The binder covers a broad surface on a bacterial alcohol dehydrogenase-like C-terminal domain-containing protein. This surface includes a strand near the target's C-terminus, a neighbouring helical face rich in leucine and alanine, and loops lined with small polar residues. The binder is a 91-residue minibinder built around a series of strands. Every structure and outcome here reflects a prediction model's view of the interface, and none comes from a laboratory.

Target sequence: MLPAQAAHLSQGAAAYLGVVRVGEVREGDTVFVTSAAGGVGSLAGQIAKLRGAARVIGSTSSQRKADFLTEELGYDAAVLRGAGSLTEQLRAAAPDGLDVVVDHVGGEQLEAAIAVARRGARIAMIGALAGQLGDAPAAKIDPVAVITGDLTLRGASLYNHFDIVPEWTEVFGRGLRDGTLTFPRTVLKGLDQAPRALRELTEGKLTGSVHVEL

Starting binder, the initial lead: RDRRSLVLILEADDDGDTIDIRVIDRRDGEIVTVTDIEYNRKTGKLRIQIFKFRDDDAPATVTVDLDDDGTLTIRFKFDDGSTKELVFPLR

Backbone model:
């Protein structure tokens, strides 16, 4: 039996919301996903490819995670936070600009994505971790850039869109059965495993999500 | 069939600063409640959201405590009176 029920409340439902309902990724799109090696991003890139994206670019914090994106998750390129200008890296990775941005981080990554957005780009804003719990400033959005670029900025919270869950469950189950989706997760038995697993996640020793079953 | 099961989903952001712990309380294979605990280890900011998907006359109780040294404790109380405690020293 496929782990479809666990995926309902994993980052995959958020990724599906951002890529499909909000971002409306379609054949030929160039897609940028923020925090691509995390739980949301690791599925968002793959979902974008299923929707026909021609190019999927992800941001991450280390070269090891960048290699994971391109070698295991089907990303076409990665940009590295802390390795120079995100905007310049995105311009190099997307010379024709971005058609869709799937952002769950906000802040300067969102600013950089908007700076590289193609005319008519769709900016799906499904989270803002950097701004909500971090100390980094909120993204500054230039209205002139939005106007001149014909940009769509559209927010959605998964918690207001749980009606997407049956659709995601079917797509996820099919993707696992036919091998078009990889779900990088660790399953542990026993709640006492959780503190060590979370420490290993924060240290980068585990990728994807950890599911601990009672 | 299983009357109650708990699943925890653990995540960290790319830098390992923000962690997310989702407590998924299920009955008969269906989700009853999700408790979403987000904590930034660098800033000390904590956000807890509880989402109820259906009524349940005997839900598991999830209690979250953050002490001054940054240790996060999650306590579970089940309808049979049993308890579990998880301690995350996250500073």
């Amino acid at each position: 039996m496929l782990p479809a029920q666990a995926a309902h409340l994993s980052q995959g439902a958020a990724a599906y919301l951002g890529v499909v309902r909000v971002g409306e990724v379609r054949e030929g799109d160039t897609v940028f996903v923020t925090s691509a090696a995390g739980g949301v991003g690791s599925l968002a890139g793959q979902i974008a490819k299923l929707r026909g994206a021609a190019r999927v670019i992800g941001s991450t914090s280390s070269q090891r995670k960048a290699d994971f994106l391109t070698e295991e998750l089907g990303y076409d390129a990665a940009v590295l936070r802390g390795a120079g200008s995100l905007t310049e890296q995105l311009r190099a990775a997307a010379p024709d600009g971005l058609d869709v941005v799937v952002d769950h981080v906000g802040g300067e990554q969102l600013e950089a994505a908007i700076a590289v957005a193609r005319r008519g780009a769709r900016i799906a804003m499904i989270g803002a971790l950097a701004g909500q719990l971090g100390d980094a400033p909120a993204a500054k959005i230039d209205p002139v850039a939005v106007i001149t670029g014909d940009l769509t900025l559209r927010g959605a919270s998964l918690y207001n869109h749980f009606d997407i869950v049956p659709e995601w469950t079917e797509v996820f189950g099919r993707g696992l059965r036919d091998g078009t989706l990889t779900f990088p997760r660790t399953v542990l038995k026993g709640l006492d495993q959780a503190p060590r697993a979370l420490r290993e996640l924060t240290e980068g020793k585990l990728t994807g999500s950890v599911h601990v079953e009672l | 069939r299983d009357r109650r099961s708990l699943v925890l989903i653990l995540e960290a952001d790319d830098d390992g600063d923000t962690i997310d712990i989702r407590v998924i309380d299920r009955r008969d294979g269906e989700i009853v409640t999700v408790t979403d605990i987000e904590y930034n280890r660098k800033t000390g900011k904590l956000r807890i959201q509880i989402f109820k998907f259906r009524d349940d006359d005997a839900p598991a109780t999830v209690t979250v405590d953050l002490d001054d040294d940054g240790t996060l404790t999650i306590r579970f109380k089940f309808d049979d009176g049993s308890t579990k405690e998880l301690v995350f020293p996250l500073r």

## Step 1: E11Q/F53L

The binder's Glu11 packs on the target's Gln11 and Ser209, and its Phe53 rests on target Phe162. With E11Q/F53L, the design ranks worse than the current lead.

The new glutamine keeps Ser209 but loses target Gln11, while Leu53 still reaches Phe162. Thinner packing at either site could be responsible.

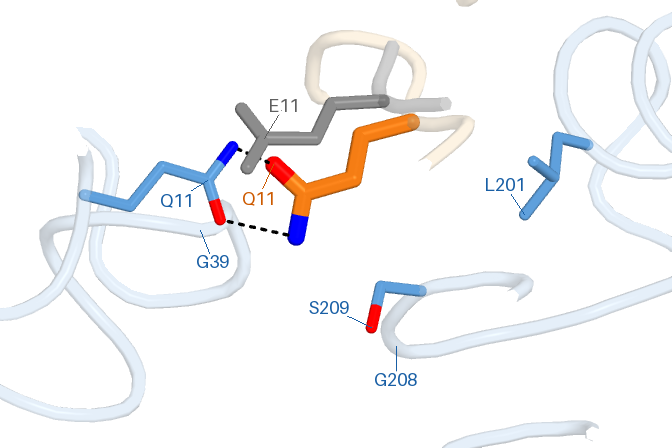
E11Q beside target Gln11 and Ser209, with the old side chain gray, the new one orange and the target's residues blue. In every panel, a dashed line is a polar contact in that particular model; the description keeps to bonds found in a majority of the models.

## Step 2: L8W

Leu8, on the binder's first strand, packs on target Leu191 and forms a backbone hydrogen bond with Val212. L8W ranks far worse.

The model cannot place this variant with confidence. Tryptophan is probably too bulky for the spot where the binder's and target's strands pair.

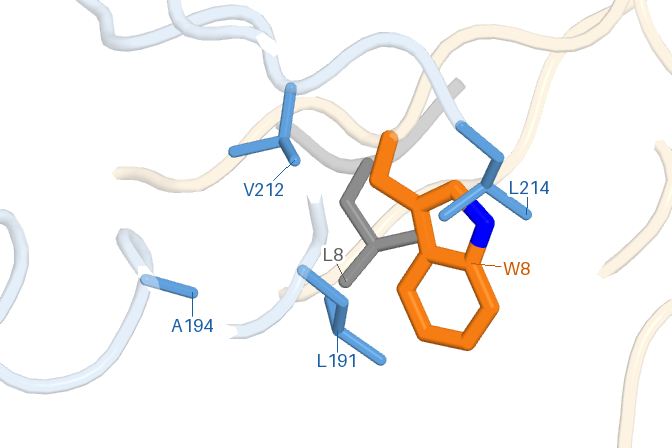
L8W with target Leu191, Ala194, Val212 and Leu214.

## Step 3: E11R

E11R reverses the charge of the binder's Glu11, which lies against target Gln11 and Ser209. The ranking holds about level, and the current lead stays.

Arginine keeps both contacts and adds a hydrogen bond to Gln11. Since either charge is tolerated, the loss of a negative charge alone is unlikely to explain step 1.

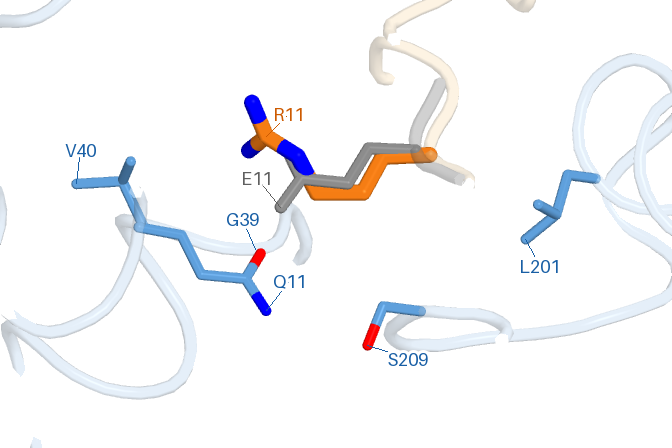
E11R near target Gln11 and Ser209.

## Step 4: L10K/V87S

The binder's Leu10 nestles among target Ala194, Leu198, Val210 and Val212, and its backbone bonds to Val210. Its Val87 only grazes target Pro195. Together, L10K/V87S rank far worse.

Lys10 touches only target Leu201, its backbone bond is gone, and Ser87 has no stable partner. The binder's Ile21 and Leu90 also leave target Leu198. A charge in a hydrophobic pocket is the likeliest cause, though V87S may contribute.

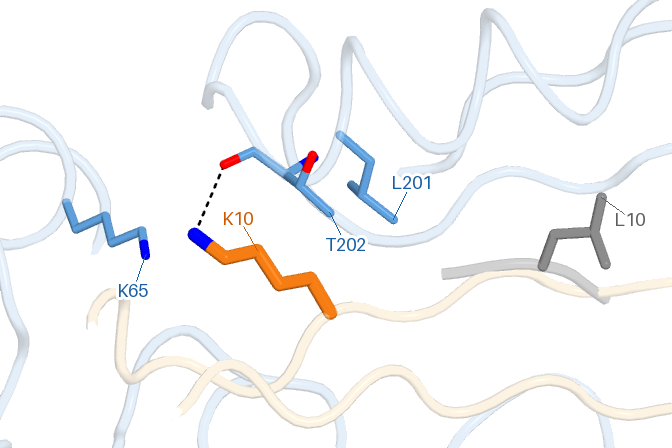
L10K, with the old binder laid onto the new pose, near target Lys65, Leu201 and Thr202.

## Step 5: D14Q/I19L

Asp14, in a binder loop, hydrogen bonds to target Ser35, packs on Thr60, and bonds through its backbone to Ser61 and Lys65. The binder's Ile19 packs on target Leu198. The D14Q/I19L variant ranks far worse.

No reliable binding arrangement emerges. Glutamine may be too long for the loop site, or leucine the wrong shape for the helix face; this pair cannot separate the two.

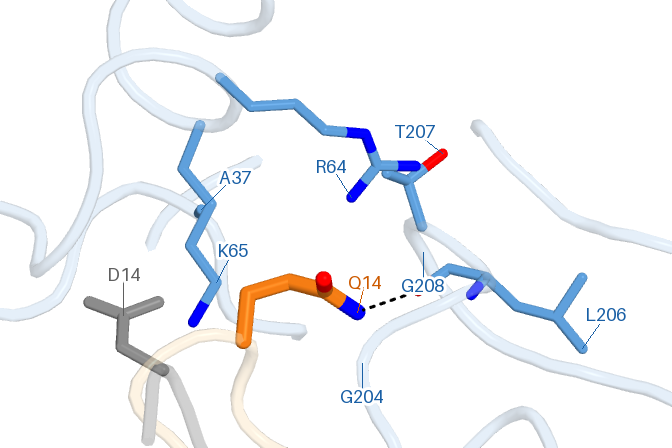
D14Q with target Ala37, Arg64, Lys65 and Gly208.

## Step 6: D14N

D14N keeps the size of the binder's Asp14 but removes its charge, next to target Ser35, Thr60, Ser61 and Lys65. The design ranks about the same and is not carried forward.

Asn14 merely brushes target Ser61 and Arg81. However, the binder's Asp15 gains a hydrogen bond to Ser61, and its Ile19 reaches target Thr202, which may compensate.

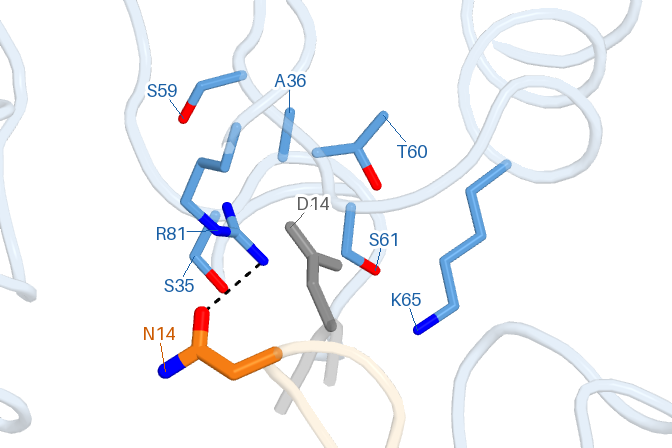
D14N among target Ser35, Thr60, Ser61, Lys65 and Arg81.

## Step 7: R41Q/F88M

The binder's Arg41 packs on target Thr202, and its Phe88 covers Ala194, Pro195 and Leu198. R41Q/F88M leaves the ranking essentially unchanged, so the current lead stands.

Gln41 hardly reaches Thr202, while Met88 holds Pro195 and Leu198 but gives up Ala194. A flexible hydrophobic side chain seems able to stand in for the ring.

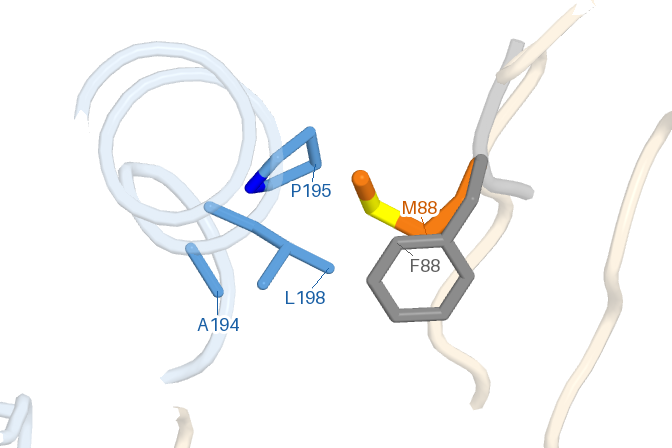
F88M against target Ala194, Pro195 and Leu198.

## Step 8: F76Y

F76Y adds a hydroxyl to the binder's Phe76, which lightly touches target Leu191. This change ranks worse.

Tyr76 makes no lasting target contact, and the binder's Lys84 and Leu90 lose their packing on the target's helical face. The larger, more polar ring may disturb the side chains around it.

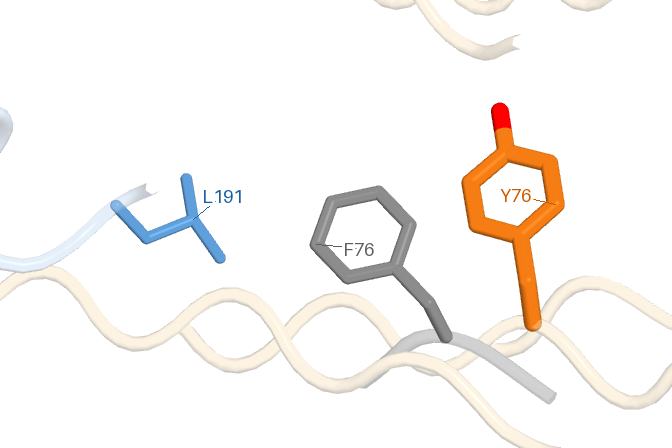
F76Y beside target Leu191.

## Step 9: V34N

Val34, on the binder's third strand, has no consistent contact with the target. V34N ranks better and becomes the current lead.

Asn34 has no steady partner either, but the binder's Glu11 gains a hydrogen bond to target Ser209. The benefit may be indirect, since contacts at position 34 do not explain it.

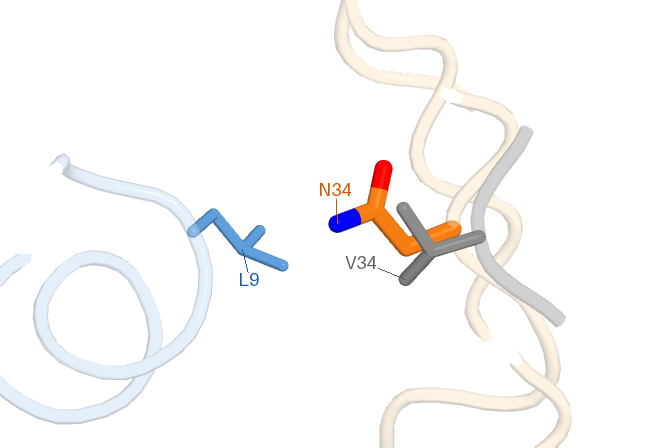
V34N near target Leu9.

## Step 10: D14T

In the current lead, the binder's Asp14 hydrogen bonds to target Ser35 and Thr60, forms a salt bridge with Arg81, and keeps its backbone bonds to Ser61 and Lys65. Substituting threonine, D14T, gives a design that ranks worse.

Thr14 packs on Ser61 and hydrogen bonds to Arg81, but the other links vanish, as does the salt bridge from the binder's Asp15 to Arg81. Because asparagine was tolerated, threonine's branched shape may matter more than the missing charge.

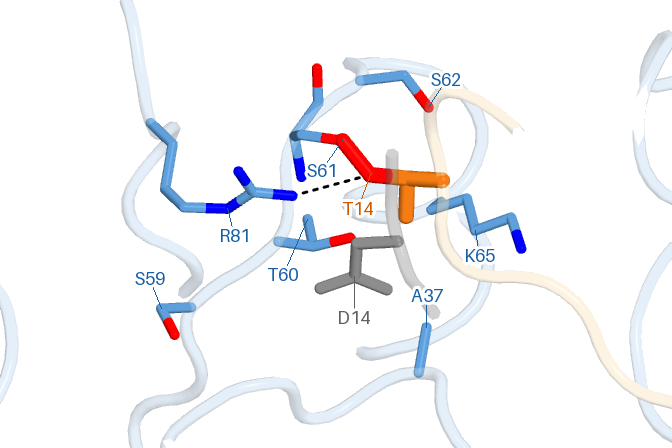
D14T with target Thr60, Ser61, Lys65 and Arg81.

## Step 11: D20V/Q49M

The binder's Asp20 and Gln49 only skim target Gln11 and Tyr159, respectively. D20V/Q49M makes both hydrophobic, and the result ranks worse.

Met49 now packs on Tyr159, while Val20 remains marginal. The design gains a contact yet falls behind, for reasons the contacts do not reveal.

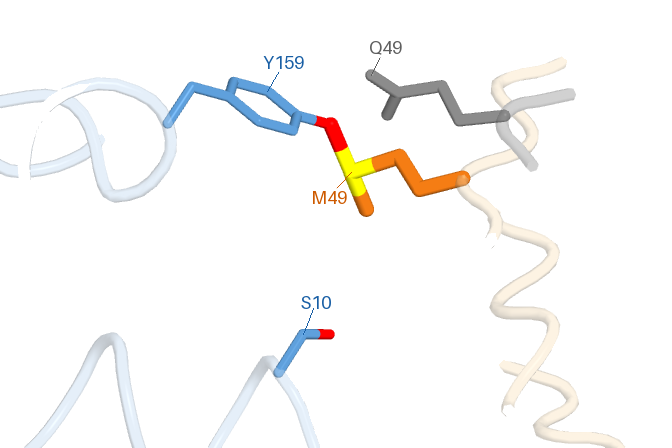
Q49M near target Ser10 and Tyr159.

## Step 12: R22L/L86I

Arg22, on the binder's second strand, packs on target Ser10 and Gln11, and the binder's Leu86 sits on target Leu191. Against the current lead, R22L/L86I ranks worse.

Ile86 extends its packing to Ala194 and Pro195, but Leu22 scarcely meets Ser10, and the bond from the binder's Glu11 to target Ser209 disappears. Losing a long polar side chain may outweigh the added packing, although neither change is isolated.

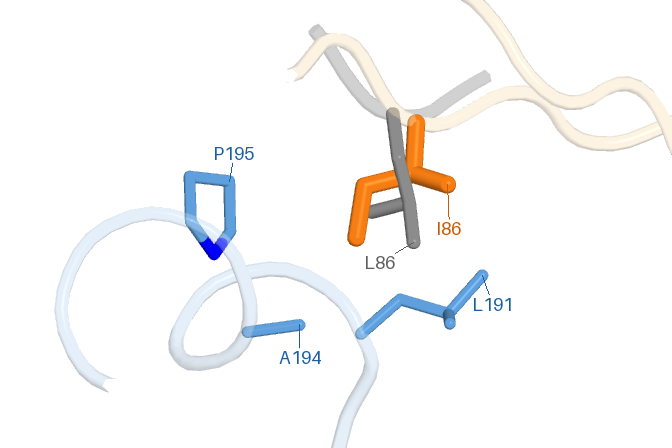
L86I against target Leu191, Ala194 and Pro195.

## Step 13: I19E/L90Q

The binder's Ile19 and Leu90 both pack on target Leu198. I19E/L90Q makes them polar, and the design ranks far worse.

The model finds no convincing placement for it. Burying a carboxylate and an amide against leucine would cost them their water without supplying hydrogen bond partners, a plausible reason for the drop.

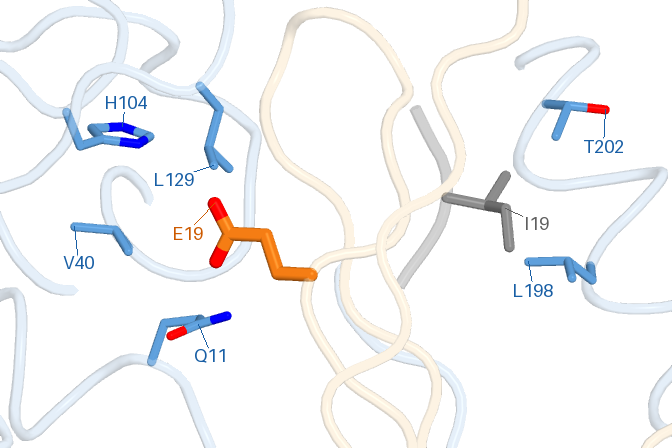
I19E, with the variant laid onto the earlier design's pose, near target Leu198 and Thr202.

## Step 14: I9L/Q49E

Ile9, on the binder's first strand, packs on target Leu9 and His211, while the binder's Gln49 lies at the fringe of target Tyr159. The pair I9L/Q49E ranks worse.

The new leucine keeps His211 but loses target Leu9, and Glu49 stays peripheral. Leucine's lower preference for strands could be at fault, as could the new charge.

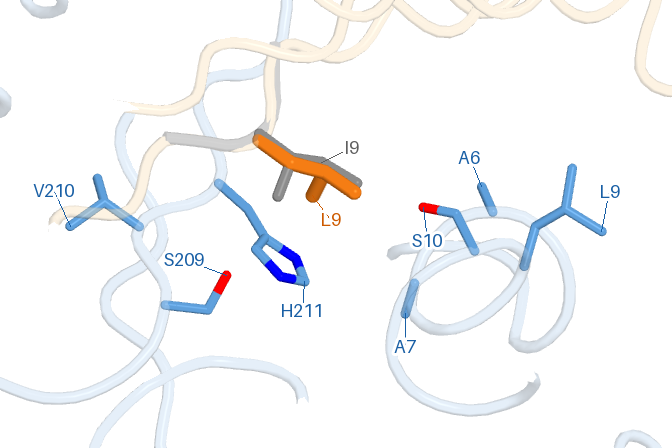
I9L beside target Leu9 and His211.

## Step 15: I9V/F76L

I9V/F76L shrinks the binder's Ile9, which touches target Leu9 and His211, and its Phe76, which grazes target Leu191. This design ranks better and takes over as the current lead.

Val9 keeps only His211, Leu76 still just brushes Leu191, and the binder's Leu8 loses its packing on Leu191. Added contact therefore cannot explain the gain, and losing target Leu9 is unlikely to be the whole story of step 14. Valine may preserve the strand through its beta branch, or Leu76 may fit the binder more easily; neither can be credited alone.

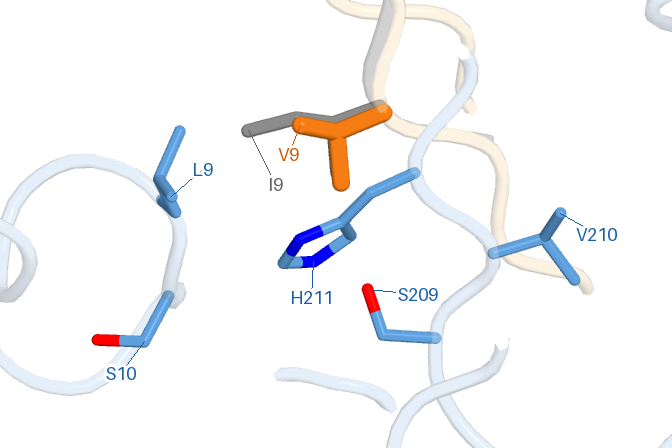
I9V with target Leu9, Val210 and His211.

## Step 16: L8I/R22Q

The binder's Leu8 bonds through its backbone to target Val212. Its Arg22 hydrogen bonds to the backbone of target Leu9 and Ser10 and packs on Gln11. With L8I/R22Q, the design ranks worse.

Ile8 keeps the backbone bond and packs on Leu191, but Gln22 makes only glancing contact with Ser10, and the binder's Leu10 loses target Val212. Arginine's reach may be what is missing, as in step 12, though both steps include another change.

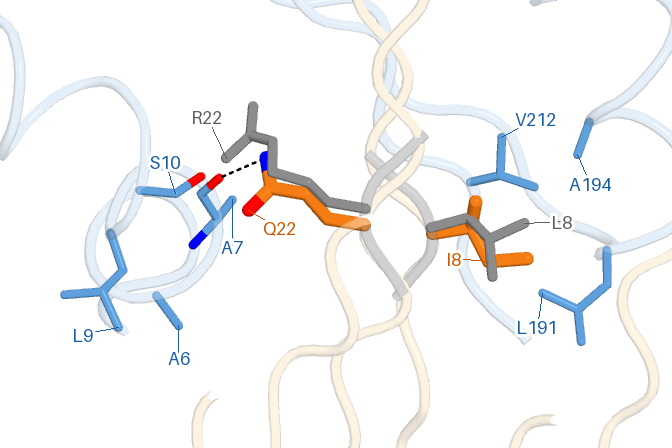
L8I/R22Q with target Leu9, Ser10, Leu191 and Val212.

## What the predictions favor

The best design comes from step 15 and carries I9V/V34N/F76L. It ranks far better than the start, and its predicted interface is confident.

Final binder: RDRRSLVLVLEADDDGDTIDIRVIDRRDGEIVTNTDIEYNRKTGKLRIQIFKFRDDDAPATVTVDLDDDGTLTIRLKFDDGSTKELVFPLR

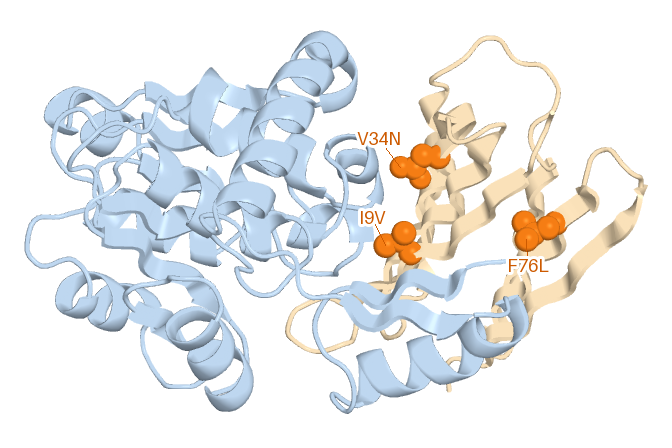
The whole final complex, with the target pale blue, the binder pale orange and the side chains that differ from the start as orange spheres.

The predictions favor a binder strand that pairs with the target's C-terminal stretch, with binder Leu6, Leu8 and Leu10 making backbone hydrogen bonds to target Leu214, Val212 and Val210. Leucine suits positions 8 and 10, and a beta-branched residue appears to suit position 9. Tryptophan at 8 is strongly disfavored, and a charge at 10 probably is too.

The target's helical face calls for hydrophobic cover: binder Leu10, Ile19, Ile21, Phe88 and Leu90 around target Leu198, and binder Leu86 on Leu191. Methionine appears acceptable at 88, whereas making 19 and 90 polar together should be avoided. At nearby position 76, the best design has leucine, and tyrosine is disfavored.

The polar regions favor aspartate or asparagine over threonine at binder position 14, a long polar side chain such as glutamate or arginine at 11, and probably arginine at 22. Asparagine is preferred to valine at 34, despite having no steady target contact. Extra packing at the rim, as with Met49, does not by itself promise stronger predicted binding.